Tuning a nanobody against a DUF2007 protein

Our target was a DUF2007 domain-containing protein from Bacteroidota, with this sequence: MTETWEVIYSTPLPHRAELAKALLLEHDISAVVINKQSSSYPTIGWGKSEVHVLAQDAILAKVILENEATFS

Our starting binder, numbered sequentially along its chain, was this nanobody: EVQLLESGGGEVQPGGSLRLSCAASGFAVSDSNMSWYRQAPGKQREWVSVIWKSGTTLYAESVKGRFTISRDNAKNTLYLQMSSLRAEDTAVYYCAKRHRLHDHATRYWGQGTLVTVKP

Backbone model:
């Protein structure tokens, strides 16, 4: 069974991606942090950290993050 | 053994109401974050509503004001009261129990109950 993941939060700051992941886990949502380089300008070196959740949880995860003072 | 058994699905006219039930065994519904998801034909499963251990509830915007999640701890049963049903609510509805492990979470799922809203 293939499950689809969606990006629900993106930040240039890796520690903020890890905080979002930890908050989501406190609300029983598994998340994965993926570090990515901009595909448009790879030599500029802009990285970003993406927080991925299962598609079925994307809406709930966004509501949780939007309600948290750190991410609102 | 954790088991979840959904019931209460059926065919209904637009604007109608149904109450879905999820009979739980192997755990107390009051001790877990409990949720409803749905999967329409050809679409990915999506979150509908959650009731936290605290009793706080949240709803997807598409159902807010029309659906109510609740639980009866004495019957160990989770409910979804659906009203003002629309064709887009047609889906298989799943009850889910969240289970948190040390660094991730898993889910227990029921078999689902079909809700069909006829045009």

The structures and their effects on binding were all computed, and none was tested by experiment.

The first trial swapped Arg100 to Asn in the binder's CDR3 loop, and predicted binding weakened relative to the parent sequence, meaning the best design so far. Arg100 had rested against Leu25 on a target helix. With asparagine, the complex could no longer be modeled with confidence, perhaps because the short, polar side chain could not cover a leucine as arginine's long stem had.

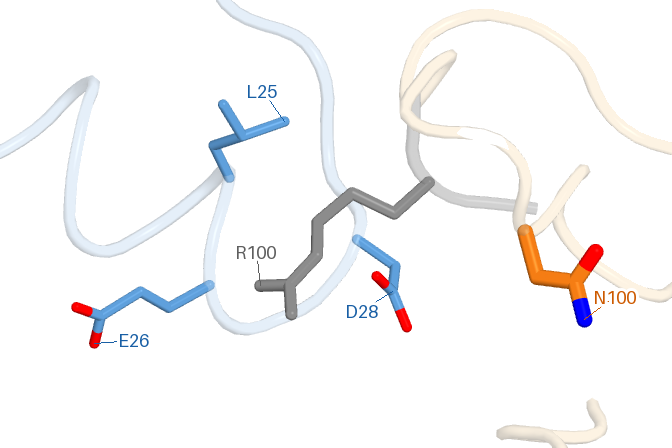
Here is Arg100 to Asn laid onto the parent's pose, with the old side chain gray, the new one orange, and target Leu25, Glu26 and Asp28 blue. These views use one predicted model apiece and draw its polar contacts as dashes; the text goes by what most predictions agree on, which may be fewer bonds.

When it came to Asp103 to Gly, also in CDR3, predicted binding was essentially unaffected. Both residues only grazed target Leu25. Elsewhere, binder Arg100 gained a hydrogen bond to the Leu25 backbone and binder Ala105 settled against target Ile29, but these brought no clear advantage, and Asp103 stayed.

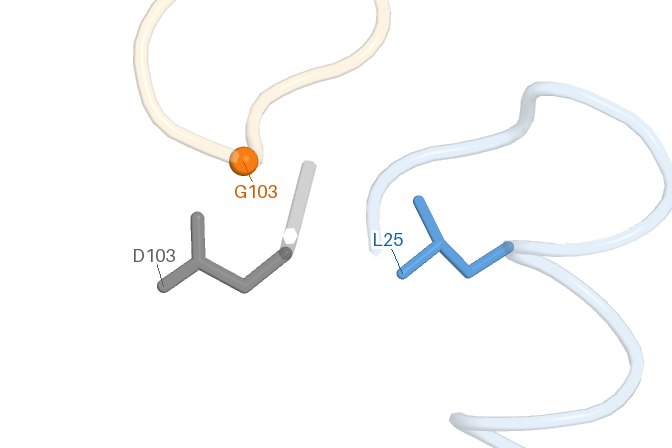
Asp103 to Gly is shown beside target Leu25.

The next trial compared Arg100 to Val with the parent sequence, and the computed outcome was negative for binding. Valine might seem a natural partner for target Leu25, yet the variant had no reliable placement. Hydrophobic character alone was apparently no substitute for arginine's reach or charge.

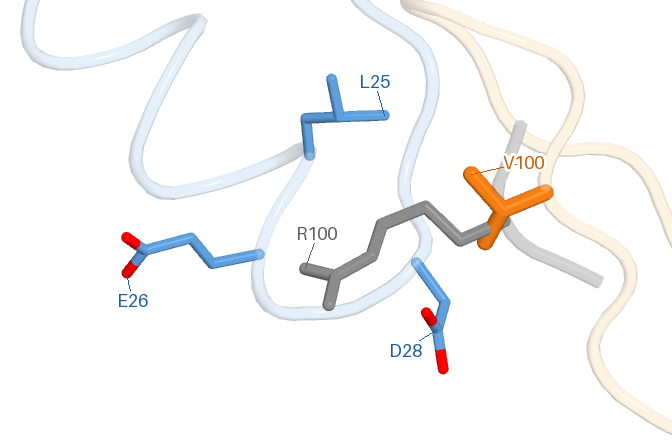
Arg100 to Val appears with target Leu25, Glu26 and Asp28.

Against the target, the Arg100 to Tyr form was predicted to perform worse than the parent sequence. Tyrosine offered a broad surface for target Leu25, but how this variant would sit was uncertain. That suggested bulk was not enough either, and that flexibility or positive charge mattered near the acidic target residues Glu26 and Asp28.

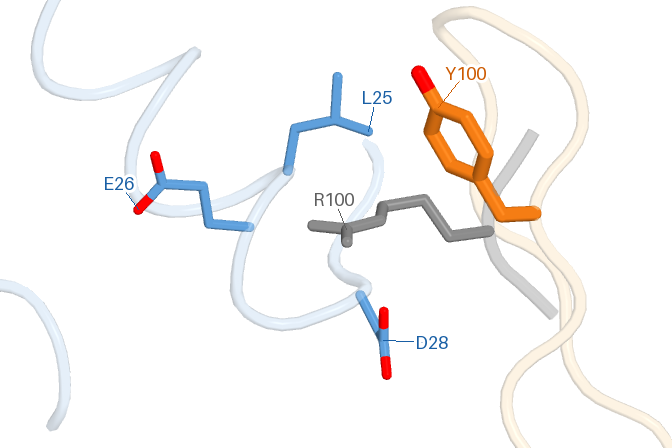
Here we see Arg100 to Tyr with target Leu25, Glu26 and Asp28.

With Asp103 to Trp, the binder's modeled affinity seemed lower than that of the parent sequence. The aspartate had only brushed target Leu25, and tryptophan left no dependable arrangement to inspect. Since glycine had been tolerated, the trouble probably lay in accommodating a large ring rather than in losing the acid.

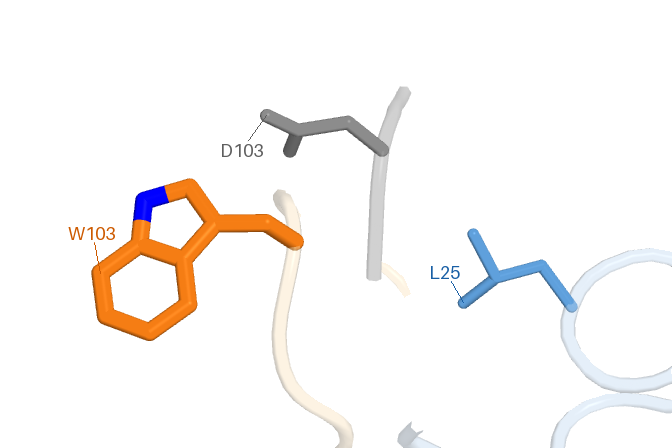
Asp103 to Trp is drawn next to target Leu25.

For Trp52 to Leu, in the binder's CDR2, the prediction was weaker binding than the parent sequence. The tryptophan had lain against His27 and Ile64, both on target helices, and with leucine the binder found no convincing position. Leucine is also hydrophobic, but it was presumably too small to span those residues as the flat indole ring had.

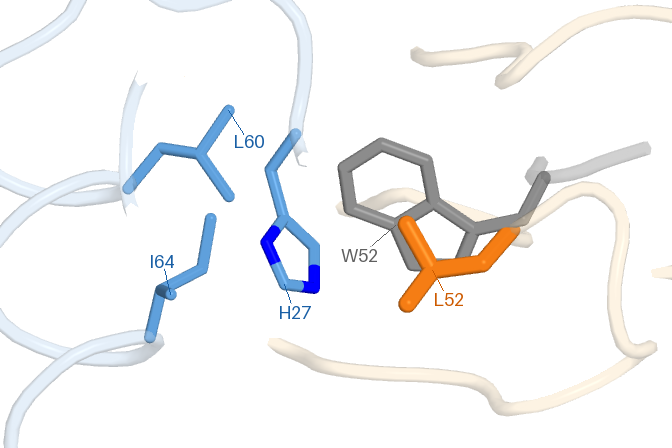
This view shows Trp52 to Leu with target His27, Leu60 and Ile64.

As for Asn33 to Asp, in the binder's CDR1, predicted binding suffered. Asn33 had formed a hydrogen bond with target Asp28, whereas the variant gave no trustworthy complex. The swap kept the shape but replaced a hydrogen bond donor with a negative charge, which would be expected to repel that aspartate.

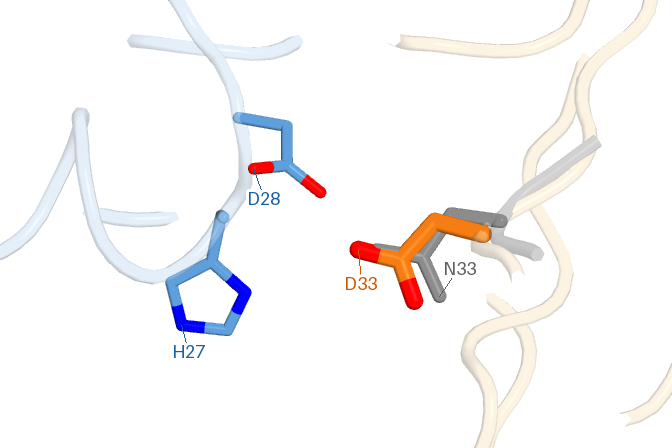
Asn33 to Asp appears alongside target His27 and Asp28.

Set against the parent sequence, Arg98 to Lys in CDR3 was computed to be unfavorable for binding. Arg98 had leaned on target Asp28, and with lysine the docking became uncertain. Keeping the positive charge was evidently insufficient, so the way the side chain fitted there may have mattered more.

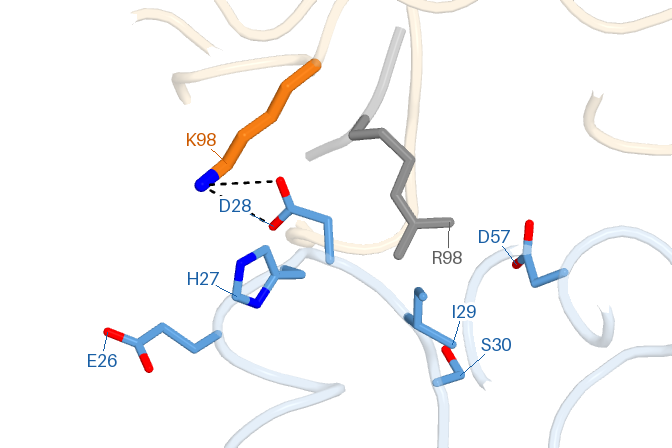
Arg98 to Lys is shown with target residues Glu26 through Ser30 and Asp57.

The His104 to Asn form, another CDR3 swap, fared worse in prediction than the parent sequence. His104 had made only glancing contact with target Leu25 and Ser30, yet the variant could not be placed reliably. Such light contacts did not explain the loss, though the histidine may have helped to shape the loop.

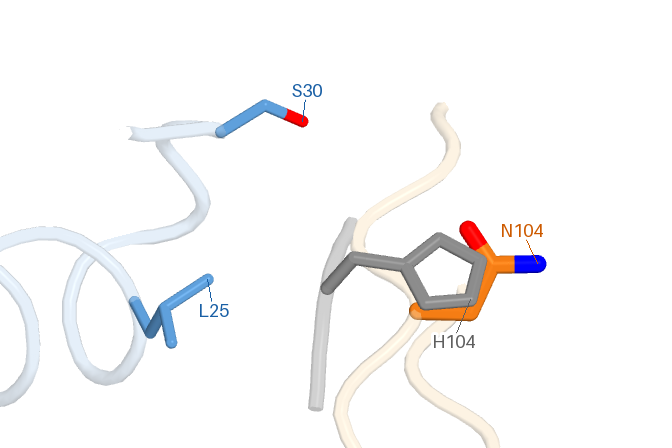
Here is His104 to Asn with target Leu25 and Ser30.

The His104 to Glu variant appeared to have lower predicted affinity than the parent sequence. The faint contacts with target Leu25 and Ser30 again gave way to an unresolved binding mode. An added negative charge may have been unwelcome near this acidic surface, although that could not account for the asparagine result.

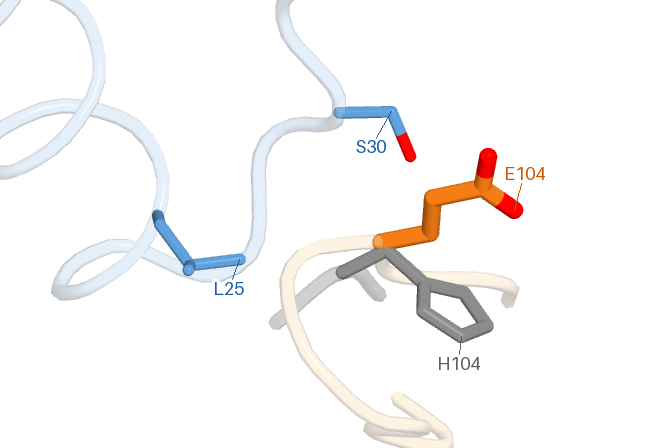
His104 to Glu is drawn with target Leu25 and Ser30.

The swap of Leu58 to Ile, in the binder's CDR2, left predicted binding about unchanged relative to the parent sequence. Leucine had skimmed target Leu60 and Val63, while isoleucine sat more firmly against Val63 alone. This hydrophobic stretch of helix seemed to accept either shape, and Leu58 was retained.

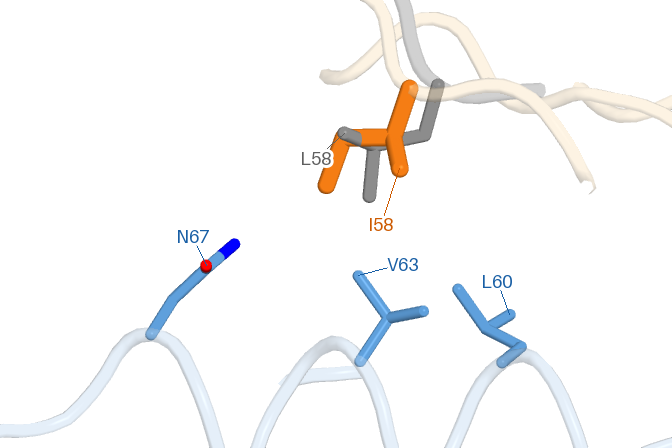
Leu58 to Ile appears with target Leu60, Val63 and Asn67.

In the case of His99 to Thr, in CDR3, predicted binding improved, and the variant became the parent sequence. Histidine had made no lasting contact with the target, and threonine just reached target Asp28. Binder Arg100 gained a hydrogen bond to the backbone of target Leu25, and binder Ala105 gained packing against target Ile29. We saw those same gains with Asp103 to Gly, without benefit, so they could hardly be the whole explanation. The smaller, branched threonine may have favored a useful loop conformation.

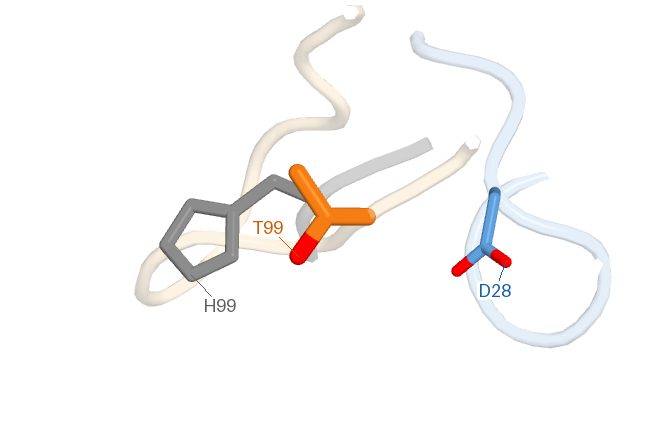
This view shows His99 to Thr beside target Asp28.

Compared with this new parent sequence, Asp31 to Ser in CDR1 came out roughly flat for computed binding. Neither side chain engaged the target steadily, which probably explained why removing the charge mattered so little. The swap was not carried forward.

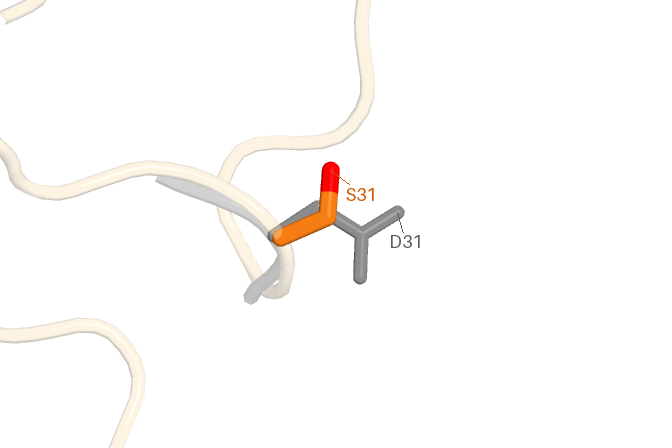
Asp31 to Ser is shown with no target residue near enough to draw.

The binder's His104 to Trp form was predicted to do worse against the target than the parent sequence. Where histidine had lightly touched target Leu25 and Ser30, tryptophan pressed against target Trp5, Ser30 and Val32. Meanwhile, binder Arg107 lost its hydrogen bond to the backbone of target Asp28. The larger ring may have won its packing by disturbing the rest of the loop, a reminder that added contact can carry a cost elsewhere.

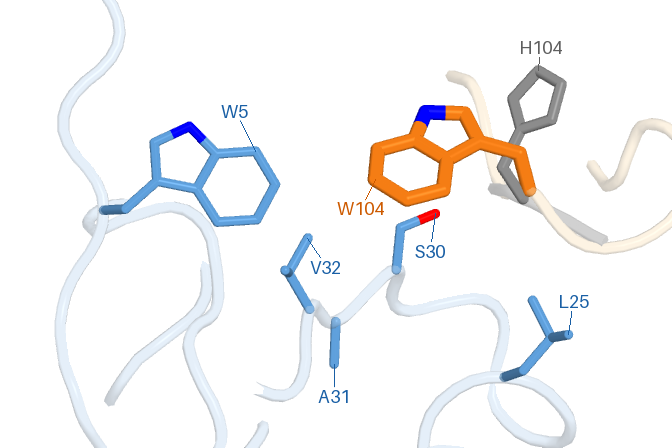
Here we see His104 to Trp with target Trp5, Leu25, Ser30, Ala31 and Val32.

For the Arg100 to Phe variant, modeled affinity looked far lower than that of the parent sequence. By now the arginine both lay against target Leu25 and donated a hydrogen bond to its backbone. Phenylalanine's side chain has neither a donor nor a charge, and no credible complex emerged. Together with asparagine, valine and tyrosine, this pointed to a need for a long stem with a positive, hydrogen-bonding tip.

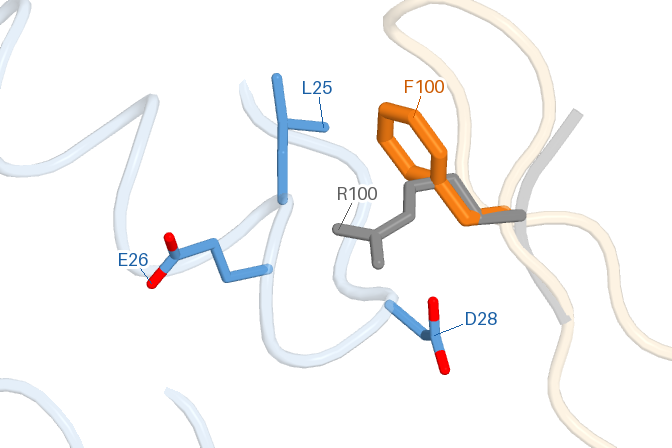
Arg100 to Phe is drawn with target Leu25, Glu26 and Asp28.

For Arg107 to Lys, in CDR3, the prediction was greatly improved binding, and this variant became the parent sequence. Arginine had formed a salt bridge with target Asp57 and a hydrogen bond to the backbone of target Asp28. Lysine kept the salt bridge and hydrogen bonded to target Gln56 instead. Its compact charged tip may have fitted these neighboring helix residues better, although that exchange alone did not obviously explain so large a gain.

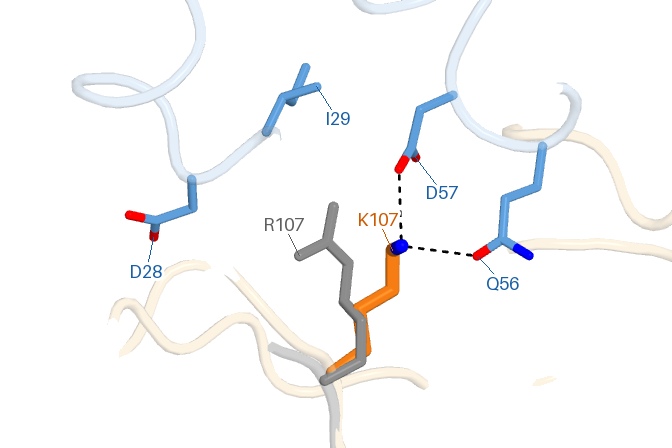
Arg107 to Lys appears with target Asp28, Ile29, Gln56 and Asp57.

When it came to Arg98 to Met, predicted binding improved over the parent sequence, and the swap was kept. In that parent, Arg98 had packed against target Asp28, hydrogen bonded to its backbone and formed a salt bridge with target Asp57. Methionine retained only the packing. Binder Trp52 gained contact with target Leu60, while binder Tyr37 stopped packing against target Asp57 and binder Lys107 lost its hydrogen bond to target Gln56.

How could giving up polar contacts help? One possibility is that methionine filled the space without the cost of burying a charge, while Lys107 still paired with target Asp57. That would also fit the poor result for lysine at position 98, though that trial had a different parent.

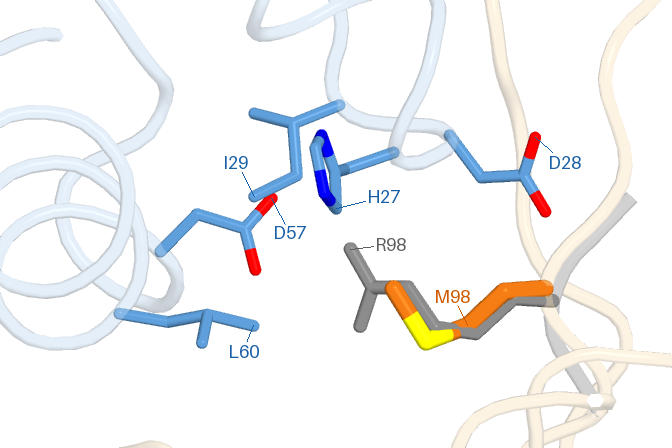
Arg98 to Met is shown with target His27, Asp28, Ile29, Asp57 and Leu60.

The best design overall therefore carried His99 to Thr, Arg107 to Lys and Arg98 to Met. It was predicted to bind far better than the starting nanobody, and its interface was modeled with confidence.

This was its sequence: EVQLLESGGGEVQPGGSLRLSCAASGFAVSDSNMSWYRQAPGKQREWVSVIWKSGTTLYAESVKGRFTISRDNAKNTLYLQMSSLRAEDTAVYYCAKMTRLHDHATKYWGQGTLVTVKP

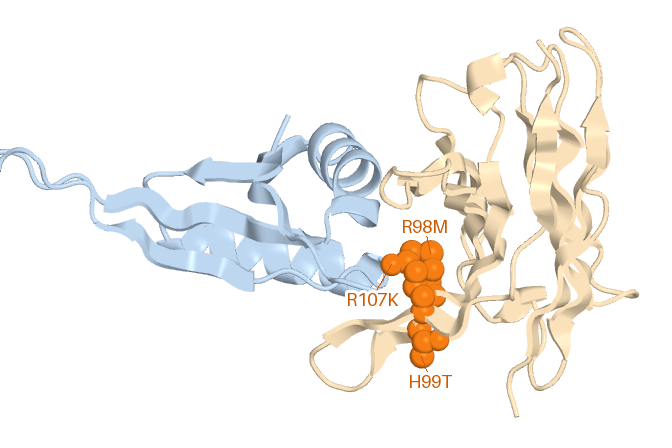
The whole final complex shows the target in pale blue and the binder in pale orange, with the side chains that differ from the start as orange spheres.

So what did this target want from a binder? Around its acidic residues, the predictions favored particular partners: a neutral hydrogen bond donor, Asn33, and an uncharged, flexible Met98 at target Asp28, with Lys107 pairing with target Asp57. They favored a small threonine at binder position 99 and arginine at position 100, which in the final model lay against target Leu25 and Glu26 and formed a salt bridge with the latter.

Along the target's helices, the favored design offered broad hydrophobic side chains. Binder Trp52 covered target His27, Leu60 and Ile64, and either leucine or isoleucine at binder position 58 could meet target Val63. Other parts of the modeled interface were never varied. In the binder's framework, Tyr37, Trp47 and Trp109 gathered around target Gln56, with Tyr37 hydrogen bonding to target Asp57 and Trp47 covering target Ile59 and Leu60. Binder Ala105 lay along the target loop from Asp28 to Ser30.

The predictions argued against an acid at binder position 33, a smaller side chain at 52, lysine at 98, a bulky ring at 103, and every replacement tried for Arg100 or His104. Above all, they favored choosing each side chain for its own site, since the same arginine to lysine swap hurt predicted binding at position 98 and greatly helped it at 107.